# Nanobody substitutions against a bacterial ppGpp pyrophosphohydrolase

The binder covered a patch of helices and loops on bacterial guanosine-3',5'-bis(diphosphate) 3'-pyrophosphohydrolase, where numerous acidic side chains lay among histidines, tyrosines and a few basic residues.

Target sequence: MSTLERAIVVAARAHEGQYDKGGSAYILHPLRVMMRVCTPEQRIVAVLHDVLEDTPLTVADLAREGFPLKILAALLSLSRRDGESYEAFVVRLGDDPLAREVKLADLADNSDLTRIPSPGPADLARLSRYQQASAYLQALA

Starting nanobody (VHH) sequence: EVQLVESGGGLVQTGDSLRLSCAASGSIPRAFSAAWFRQAPGKQRELVARVRANGAIYYADFAKVRFTISRDTAKQTVYLQMSSLRPEDTAVYYCAVYQFKEWYWGQGTQVTVSS

Modelled complex:
């Protein structure tokens, strides 16, 4: 059972009690990313894309929910490994077309300055890194 | 907001053991991702060990044998047990919590290992 609705339920439960820097419920970020992509597979990956990174759920837990190997592989591609540079991470995930499309939407949401009220040097450095990642991934399409 | 307080640092001799503690408070998920980093004089801050929200543990190569990270989620506390300490382990050790693509840092605790 691997419906979009099930993915939203899983993500919302896993992110419950988490908040972004601005104090908004963290689940809003995966939902915005989900709304930036078009296909059902992309939306399932988008809404789940931070679950392995930020929550107690494992890939085995998601497999038990009925998500197919294609979805699970994209989610693993979107999870940065310990000791992996950001650049290596982006190159690696770019090899998965599903992960690539979702990461582009993720970068677009993370680059939205309207949710960063007073950007400092660290914020600008992060945005520059996101712009470079987006350019790389767009060139692969 | 997350607040992190490290303790347990100090001056020790080569071969000694030391246990660092980090109390976390504020807006932290029950199963939080936490790590210890260190920064020696003139060097970049480097990851020592990490425990992820799902319980998975990573150690840097220099730490795999001699150091153990653990987490008490009920107390929101992270520990680093260091054994067989060497002078090259001399550094400021930082507790960190990972949330939403960012690391949040403690003030650090000094560990000095004399020969």
């Amino acid at each position: 059972m691997s419906t979009l609705e099930r993915a939203i339920v899983v993500a919302a439960r896993a992110h419950e009690g988490q908040y972004d820097k601005g104090g908004s419920a963290y689940i809003l970020h995966p939902l915005r990313v989900m709304m930036r992509v078009c296909t059902p597979e992309q939306r399932i990956v988008a809404v789940l894309h931070d679950v392995l990174e930020d929550t107690p759920l494992t890939v085995a837990d998601l497999a038990r929910e009925g998500f197919p190997l294609k979805i699970l592989a994209a989610l693993l591609s979107l999870s940065r490994r310990d000791g992996e540079s950001y650049e290596a991470f982006v190159v690696r995930l770019g090899d998965d077309p599903l992960a690539r499309e979702v990461k582009l939407a993720d970068l677009a949401d993370n680059s939205d300055l309207t949710r960063i009220p007073s950007p400092g040097p660290a914020d600008l450095a992060r945005l520059s890194r996101y712009q470079q990642a987006s350019a790389y991934l767009q060139a692969l399409a | 907001e997350v607040q992190l307080v490290e303790s347990g640092g100090g001056l020790v001799q080569t071969g000694d053991s030391l246990r660092l503690s980090c109390a976390a408070s504020g807006s932290i998920p029950r199963a939080f991702s936490a790590a210890w980093f260190r920064q020696a004089p003139g060097k970049q801050r480097e990851l020592v060990a990490r425990v992820r929200a799902n319980g998975a543990i990573y150690y840097a190569d220099f730490a795999k044998v001699r150091f153990t990270i653990s987490r008490d989620t009920a107390k929101q506390t992270v520990y680093l047990q260091m054994s067989s300490l060497r002078p090259e382990d001399t550094a400021v050790y930082y507790c960190a919590v990972y949330q939403f693509k960012e690391w949040y840092w403690g003030q650090g605790t000094q560990v000095t290992v004399s020969s």

All structures and changes in binding described here were computed, and none was measured. Nanobody residues are numbered sequentially along the chain. Each design was built on and compared with the template, meaning the best sequence up to that point.

## P29D+F100L

With P29D+F100L, predicted affinity held roughly steady. In the binder's CDR1, Pro29 had made no lasting contact, whereas Asp29 hydrogen-bonded to target Gln18. In CDR3, Leu100 kept the phenylalanine's packing against target Gln18 and Tyr26 but exchanged Tyr19 for Asp54. The starting sequence remained the template.

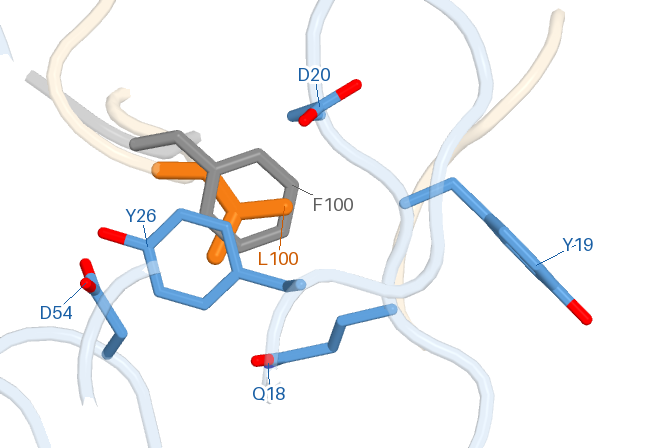
F100L, with the old side chain in gray, the new one in orange, and target residues including Gln18, Tyr26 and Asp54 in blue. In every panel, a dashed line is a polar contact in that particular model; the text goes by what most predictions agree on, which may be fewer bonds.

## P29F+A53P

When it came to P29F+A53P, predicted binding got better. Binder Phe29 laid its ring against target Gln18, Tyr26 and Asp54. In CDR2, Pro53 touched target Asp54 as well as Thr55, which alanine had already reached. Binder Phe100 shifted from target Tyr19 to Lys21. More buried surface, a stiffer loop or both may have helped, and this design became the template.

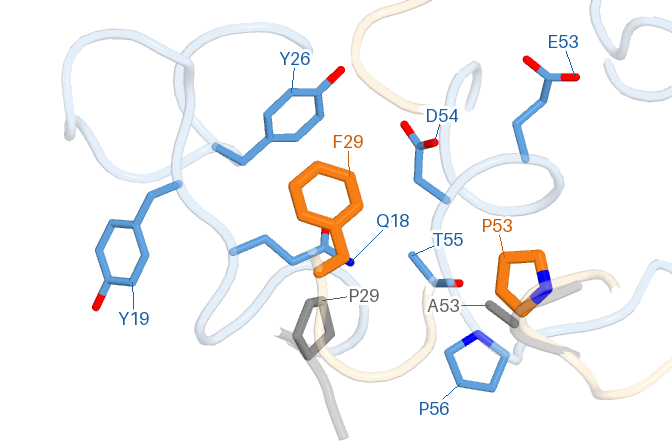
P29F and A53P beside target Gln18, Tyr26, Asp54 and Thr55.

## P53W+K101H

Modelled with the target, the P53W+K101H variant was seemingly a far weaker binder, and it could not be placed reliably. In the template, CDR3's Lys101 had formed salt bridges with target Asp50 and Asp106 and a hydrogen bond with His49. A shorter, mostly neutral histidine would probably sustain these poorly, while tryptophan may have crowded the site of binder Pro53.

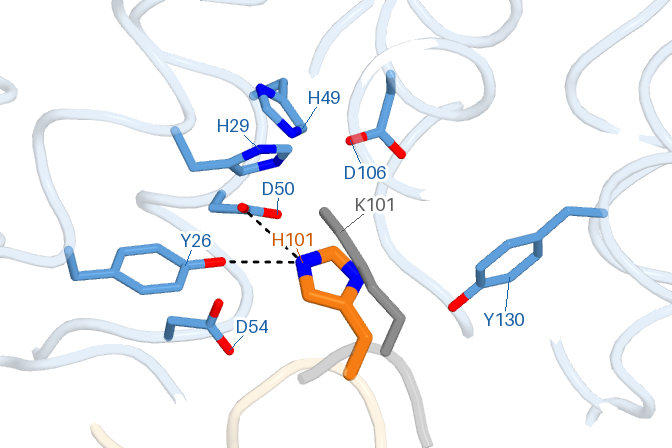
K101H among target His29, His49, Asp50 and Asp106.

## F100D+E102Y

Set against the template, F100D+E102Y was predicted to be a roughly equivalent binder and was not kept. Binder Asp100 still touched target Asp20 and Tyr26, and replaced packing against Lys21 with a hydrogen bond to its backbone. Binder Tyr102 stayed against target Arg126 but lost the glutamate's salt bridges to Lys21 and Arg126, suggesting that they were dispensable or compensated for.

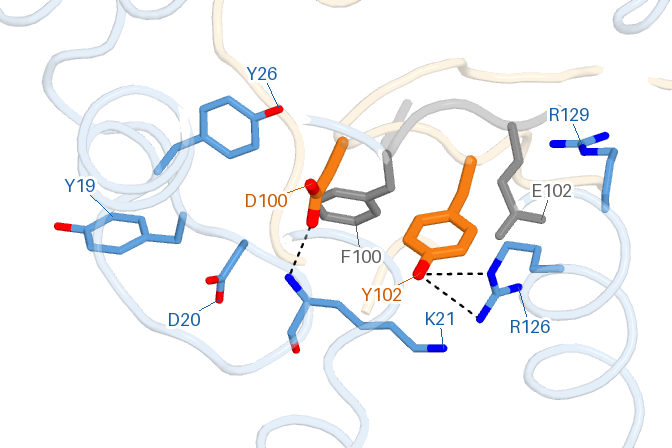
F100D and E102Y near target Asp20, Lys21, Tyr26 and Arg126.

## P53F+K101E

P53F+K101E made computed binding much weaker. Binder Phe53 met target Asp54 and Thr55, as proline had. Binder Glu101 found a salt bridge with target Lys103, but lost those with Asp50 and Asp106 and brought its negative charge close to Asp106. Charge reversal in this acidic site was the likelier cause, although it was not tested alone.

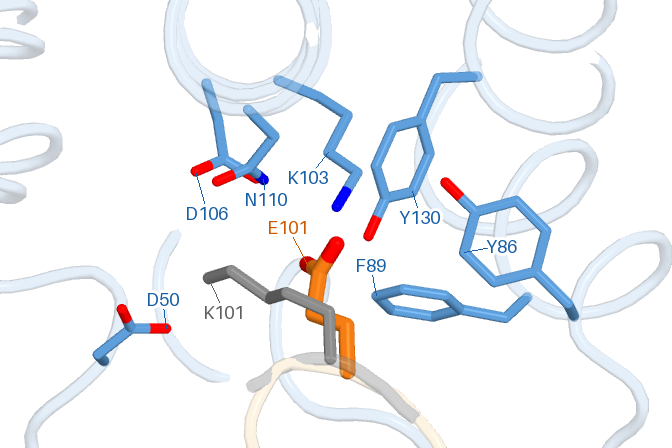
K101E with target Asp50, Lys103 and Asp106.

## R50H+R52M

When the binder carried R50H+R52M, its expected affinity fell sharply, and no dependable binding geometry emerged. Both CDR2 arginines had formed salt bridges with target Asp82, and binder Arg52 had also hydrogen-bonded to the backbone of target Arg80. Removing both positive charges plausibly released that target loop.

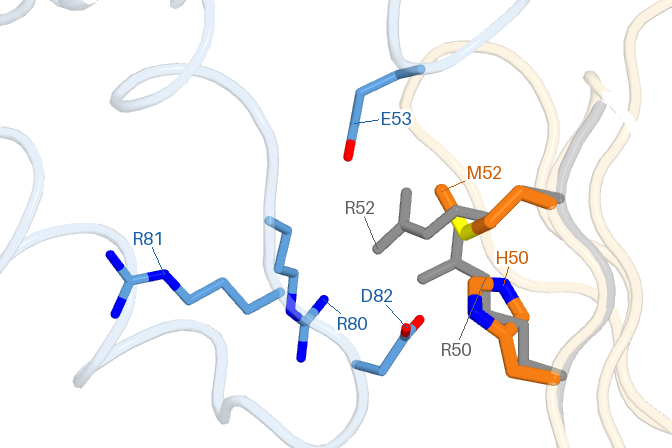
R50H and R52M, laid onto the earlier design's pose, near target Glu53, Arg80 and Asp82.

## P53K+Y98T

As for P53K+Y98T, predicted binding got much worse, and the binder's placement was uncertain. The substitutions removed the proline that had rested on target Asp54 and Thr55 and the CDR3 tyrosine that had lain against target Arg80. Either loss could have mattered.

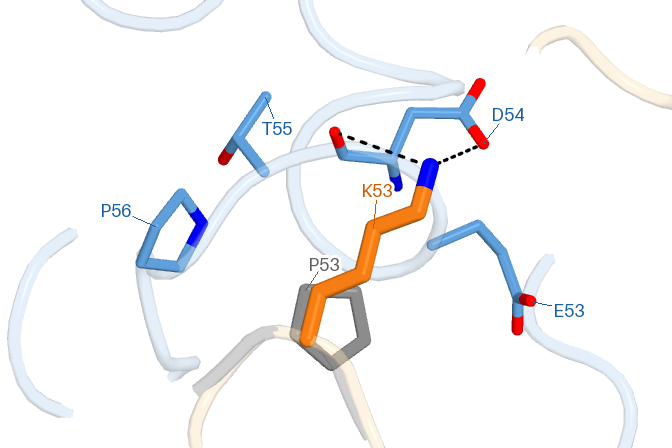
P53K beside target Glu53, Asp54, Thr55 and Pro56.

## Y58P+Y98R

In the modelled complex, Y58P+Y98R appeared to be a far weaker binder, despite new charge pairs. Binder Arg98 traded packing against target Arg80 for salt bridges with Glu53 and Asp54, and binder Arg50 also paired with target Glu53. However, binder Pro58 only grazed target Asp82, where tyrosine had packed. Binder Arg52 lost its hydrogen bond to target Arg80, and binder Phe29 left target Asp54. Proline may have distorted CDR2.

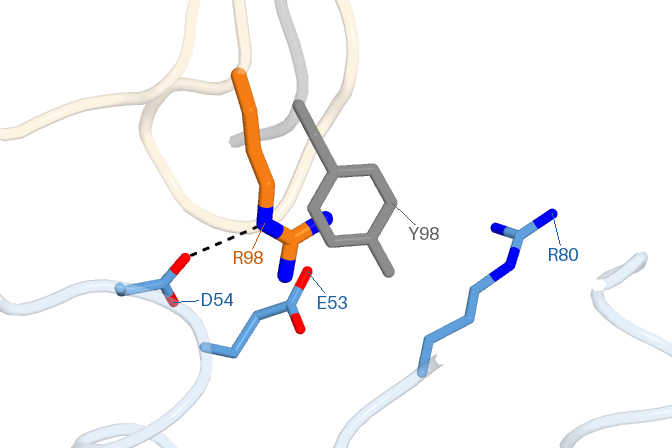
Y98R with target Glu53, Asp54 and Arg80.

## N54S+F100T

Compared with the template, N54S+F100T was a stronger predicted binder. Binder Ser54 kept the asparagine's contact with target Pro56 but not Thr58, and binder Thr100 retained target Tyr26 while giving up Asp20 and Lys21. These losses did not explain the gain, though smaller side chains may have fitted more easily. Both substitutions joined the template.

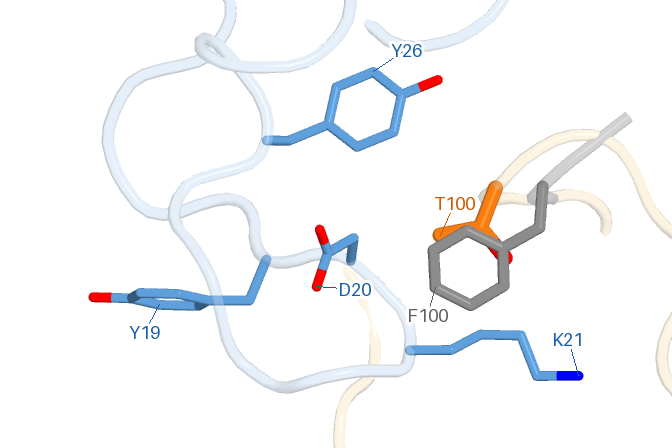
F100T near target Tyr19, Asp20, Lys21 and Tyr26.

## S54V+T100Y

S54V+T100Y made modelled binding weaker. Binder Val54 regained target Thr58, while binder Tyr100 regained target Asp20 and Lys21 and hydrogen-bonded to the backbone of Tyr19. Elsewhere, binder Arg52 lost a salt bridge that it had made with target Glu53 in the template. The added bulk may have shifted the binder at that bridge's expense.

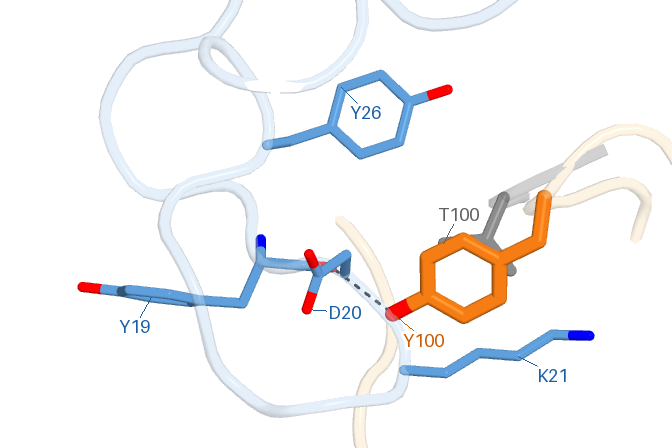
T100Y alongside target Tyr19, Asp20, Lys21 and Tyr26.

## R52N+K101R

With R52N+K101R in the binder, predicted affinity fell steeply, leaving no trustworthy model of the complex. Asparagine could not reproduce the salt bridges from binder Arg52 to target Glu53 and Asp82. Binder Arg101 preserved the lysine's charge, but its broader tip may have fitted poorly among target His29, His49, Asp50 and Asp106.

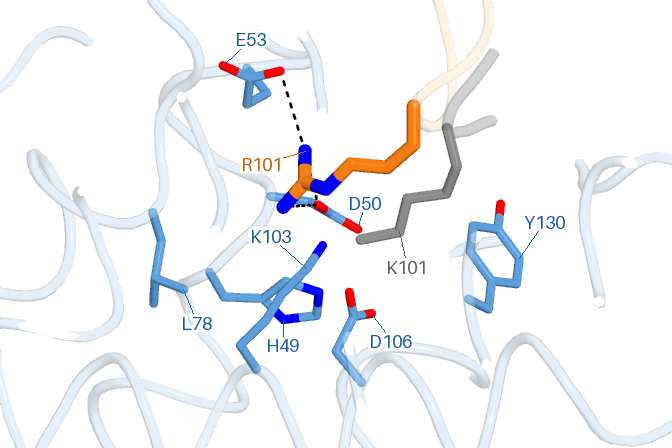
K101R among target His49, Asp50, Glu53 and Asp106.

## P53G+Y104L

In the case of P53G+Y104L, computed binding got worse. Binder Gly53 lost the proline's packing and merely brushed target Thr55 and Pro56, while binder Phe29 lost target Asp54. Binder Leu104 made no lasting contact, but the tyrosine had only skimmed target Lys21, so a looser CDR2 seemed the likelier explanation.

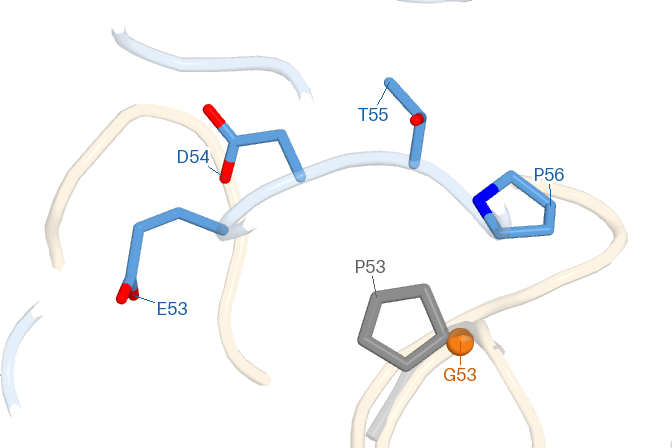
P53G next to target Asp54, Thr55 and Pro56.

## S54N+T100P

Once modelled, S54N+T100P looked like a much weaker binder, with no well-defined position on the target. Binder Ser54 and Thr100 had touched target Pro56 and Tyr26, respectively. Because earlier templates had tolerated Asn54, suspicion fell on Pro100, which would restrict the CDR3 backbone and remove an amide hydrogen.

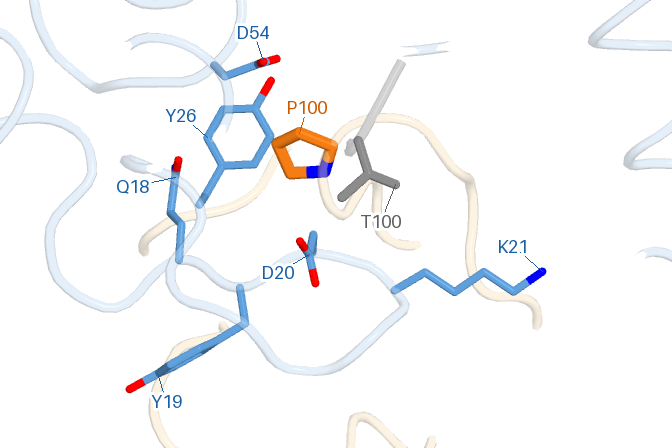
T100P with target Gln18, Tyr26 and Asp54.

## P53H+Y58K

Against the template, P53H+Y58K was predicted to be a far weaker binder, and its orientation was unresolved. Binder Pro53 had sat against target Asp54 and Thr55, and binder Tyr58 against target Asp82. Lysine could in principle have paired with that aspartate, but losing the packing at either CDR2 position may have counted for more.

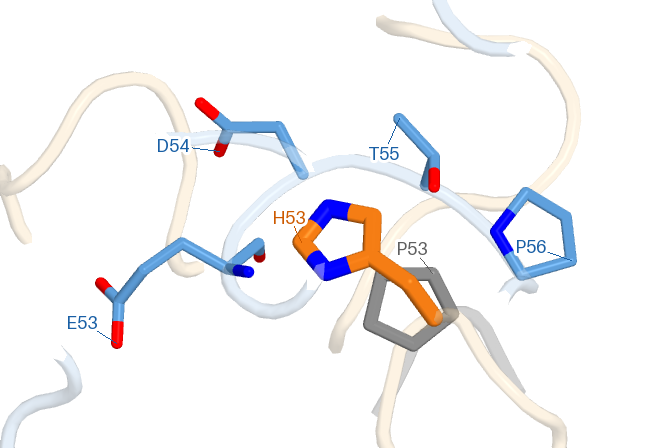
P53H near target Glu53, Asp54, Thr55 and Pro56.

## A31V+T100A

A31V+T100A made predicted binding stronger. Binder Val31 offered target Pro56 a larger nonpolar group than alanine had. Binder Ala100 still touched target Tyr26 and now hydrogen-bonded through its own backbone to target Asp54, although binder Lys101 lost its hydrogen bond to target His29. Fuller CDR1 packing or a closer approach of CDR3 could have accounted for the gain, and this design became the template.

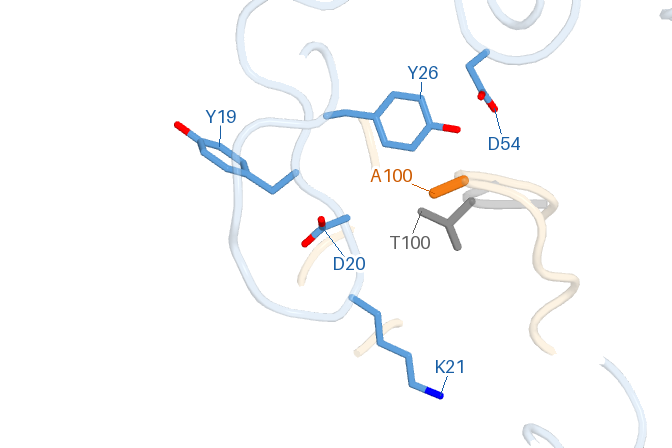
T100A beside target Lys21, Tyr26 and Asp54.

## P53T+Y58R

When the binder carried P53T+Y58R, its expected affinity fell. Both positions kept their packing partners, while binder Thr53 added a hydrogen bond to the backbone of target Thr55 and binder Arg58 a salt bridge to target Asp82. Binder Phe29 regained target Tyr26, and binder Lys101 its hydrogen bond to target His29. However, binder Arg50 and Arg52 both lost salt bridges with target Glu53, and framework Leu47 lost contact with target Asp82, which may have outweighed the gains.

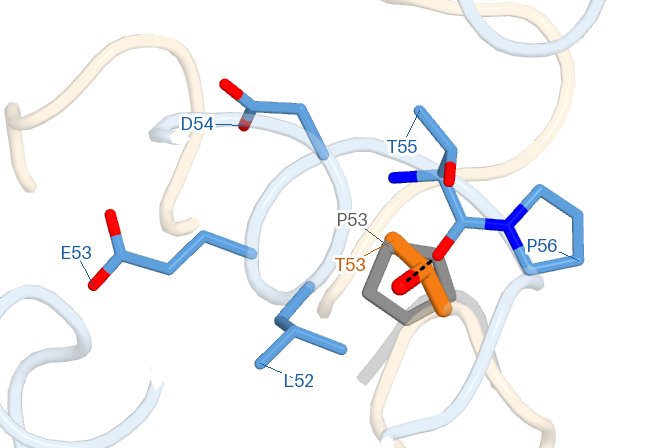
P53T with target Glu53, Asp54, Thr55 and Pro56.

## P29F+A31V+A53P+N54S+F100A

The best design overall was the template that emerged from A31V+T100A, and it was predicted to bind far better than the starting nanobody.

Final sequence: EVQLVESGGGLVQTGDSLRLSCAASGSIFRVFSAAWFRQAPGKQRELVARVRPSGAIYYADFAKVRFTISRDTAKQTVYLQMSSLRPEDTAVYYCAVYQAKEWYWGQGTQVTVSS

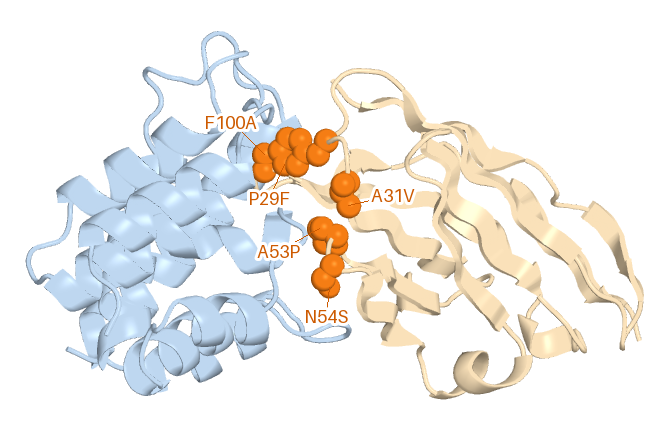
The final complex, with the target in pale blue, the binder in pale orange and the side chains that differ from the start as orange spheres.

## What the target wanted from a binder

Substitutions always came in pairs, so preferences at single positions remained inferences. The predictions favored positive charge facing the target's acidic groups: binder Arg50 and Arg52 against target Glu53 and Asp82, and binder Lys101 between target Asp50 and Asp106. Every design that altered any of these fared far worse, whereas binder Glu102 seemed replaceable.

Around those charges, the predictions favored rings and nonpolar side chains: binder Phe29 on target Gln18 and Asp54, binder Val31 on target Pro56, binder Pro53 on target Asp54 and Thr55, and binder Tyr58 on target Asp82. Small residues did best at binder positions 54 and 100, with serine beside target Pro56 and alanine beside target Tyr26.

The predictions disfavored designs that replaced binder Pro53, Tyr58 or Tyr98, put proline at position 100, or placed an acid at position 101. Extra contacts did not improve predicted binding when they came at the cost of the CDR2 arginines' interactions.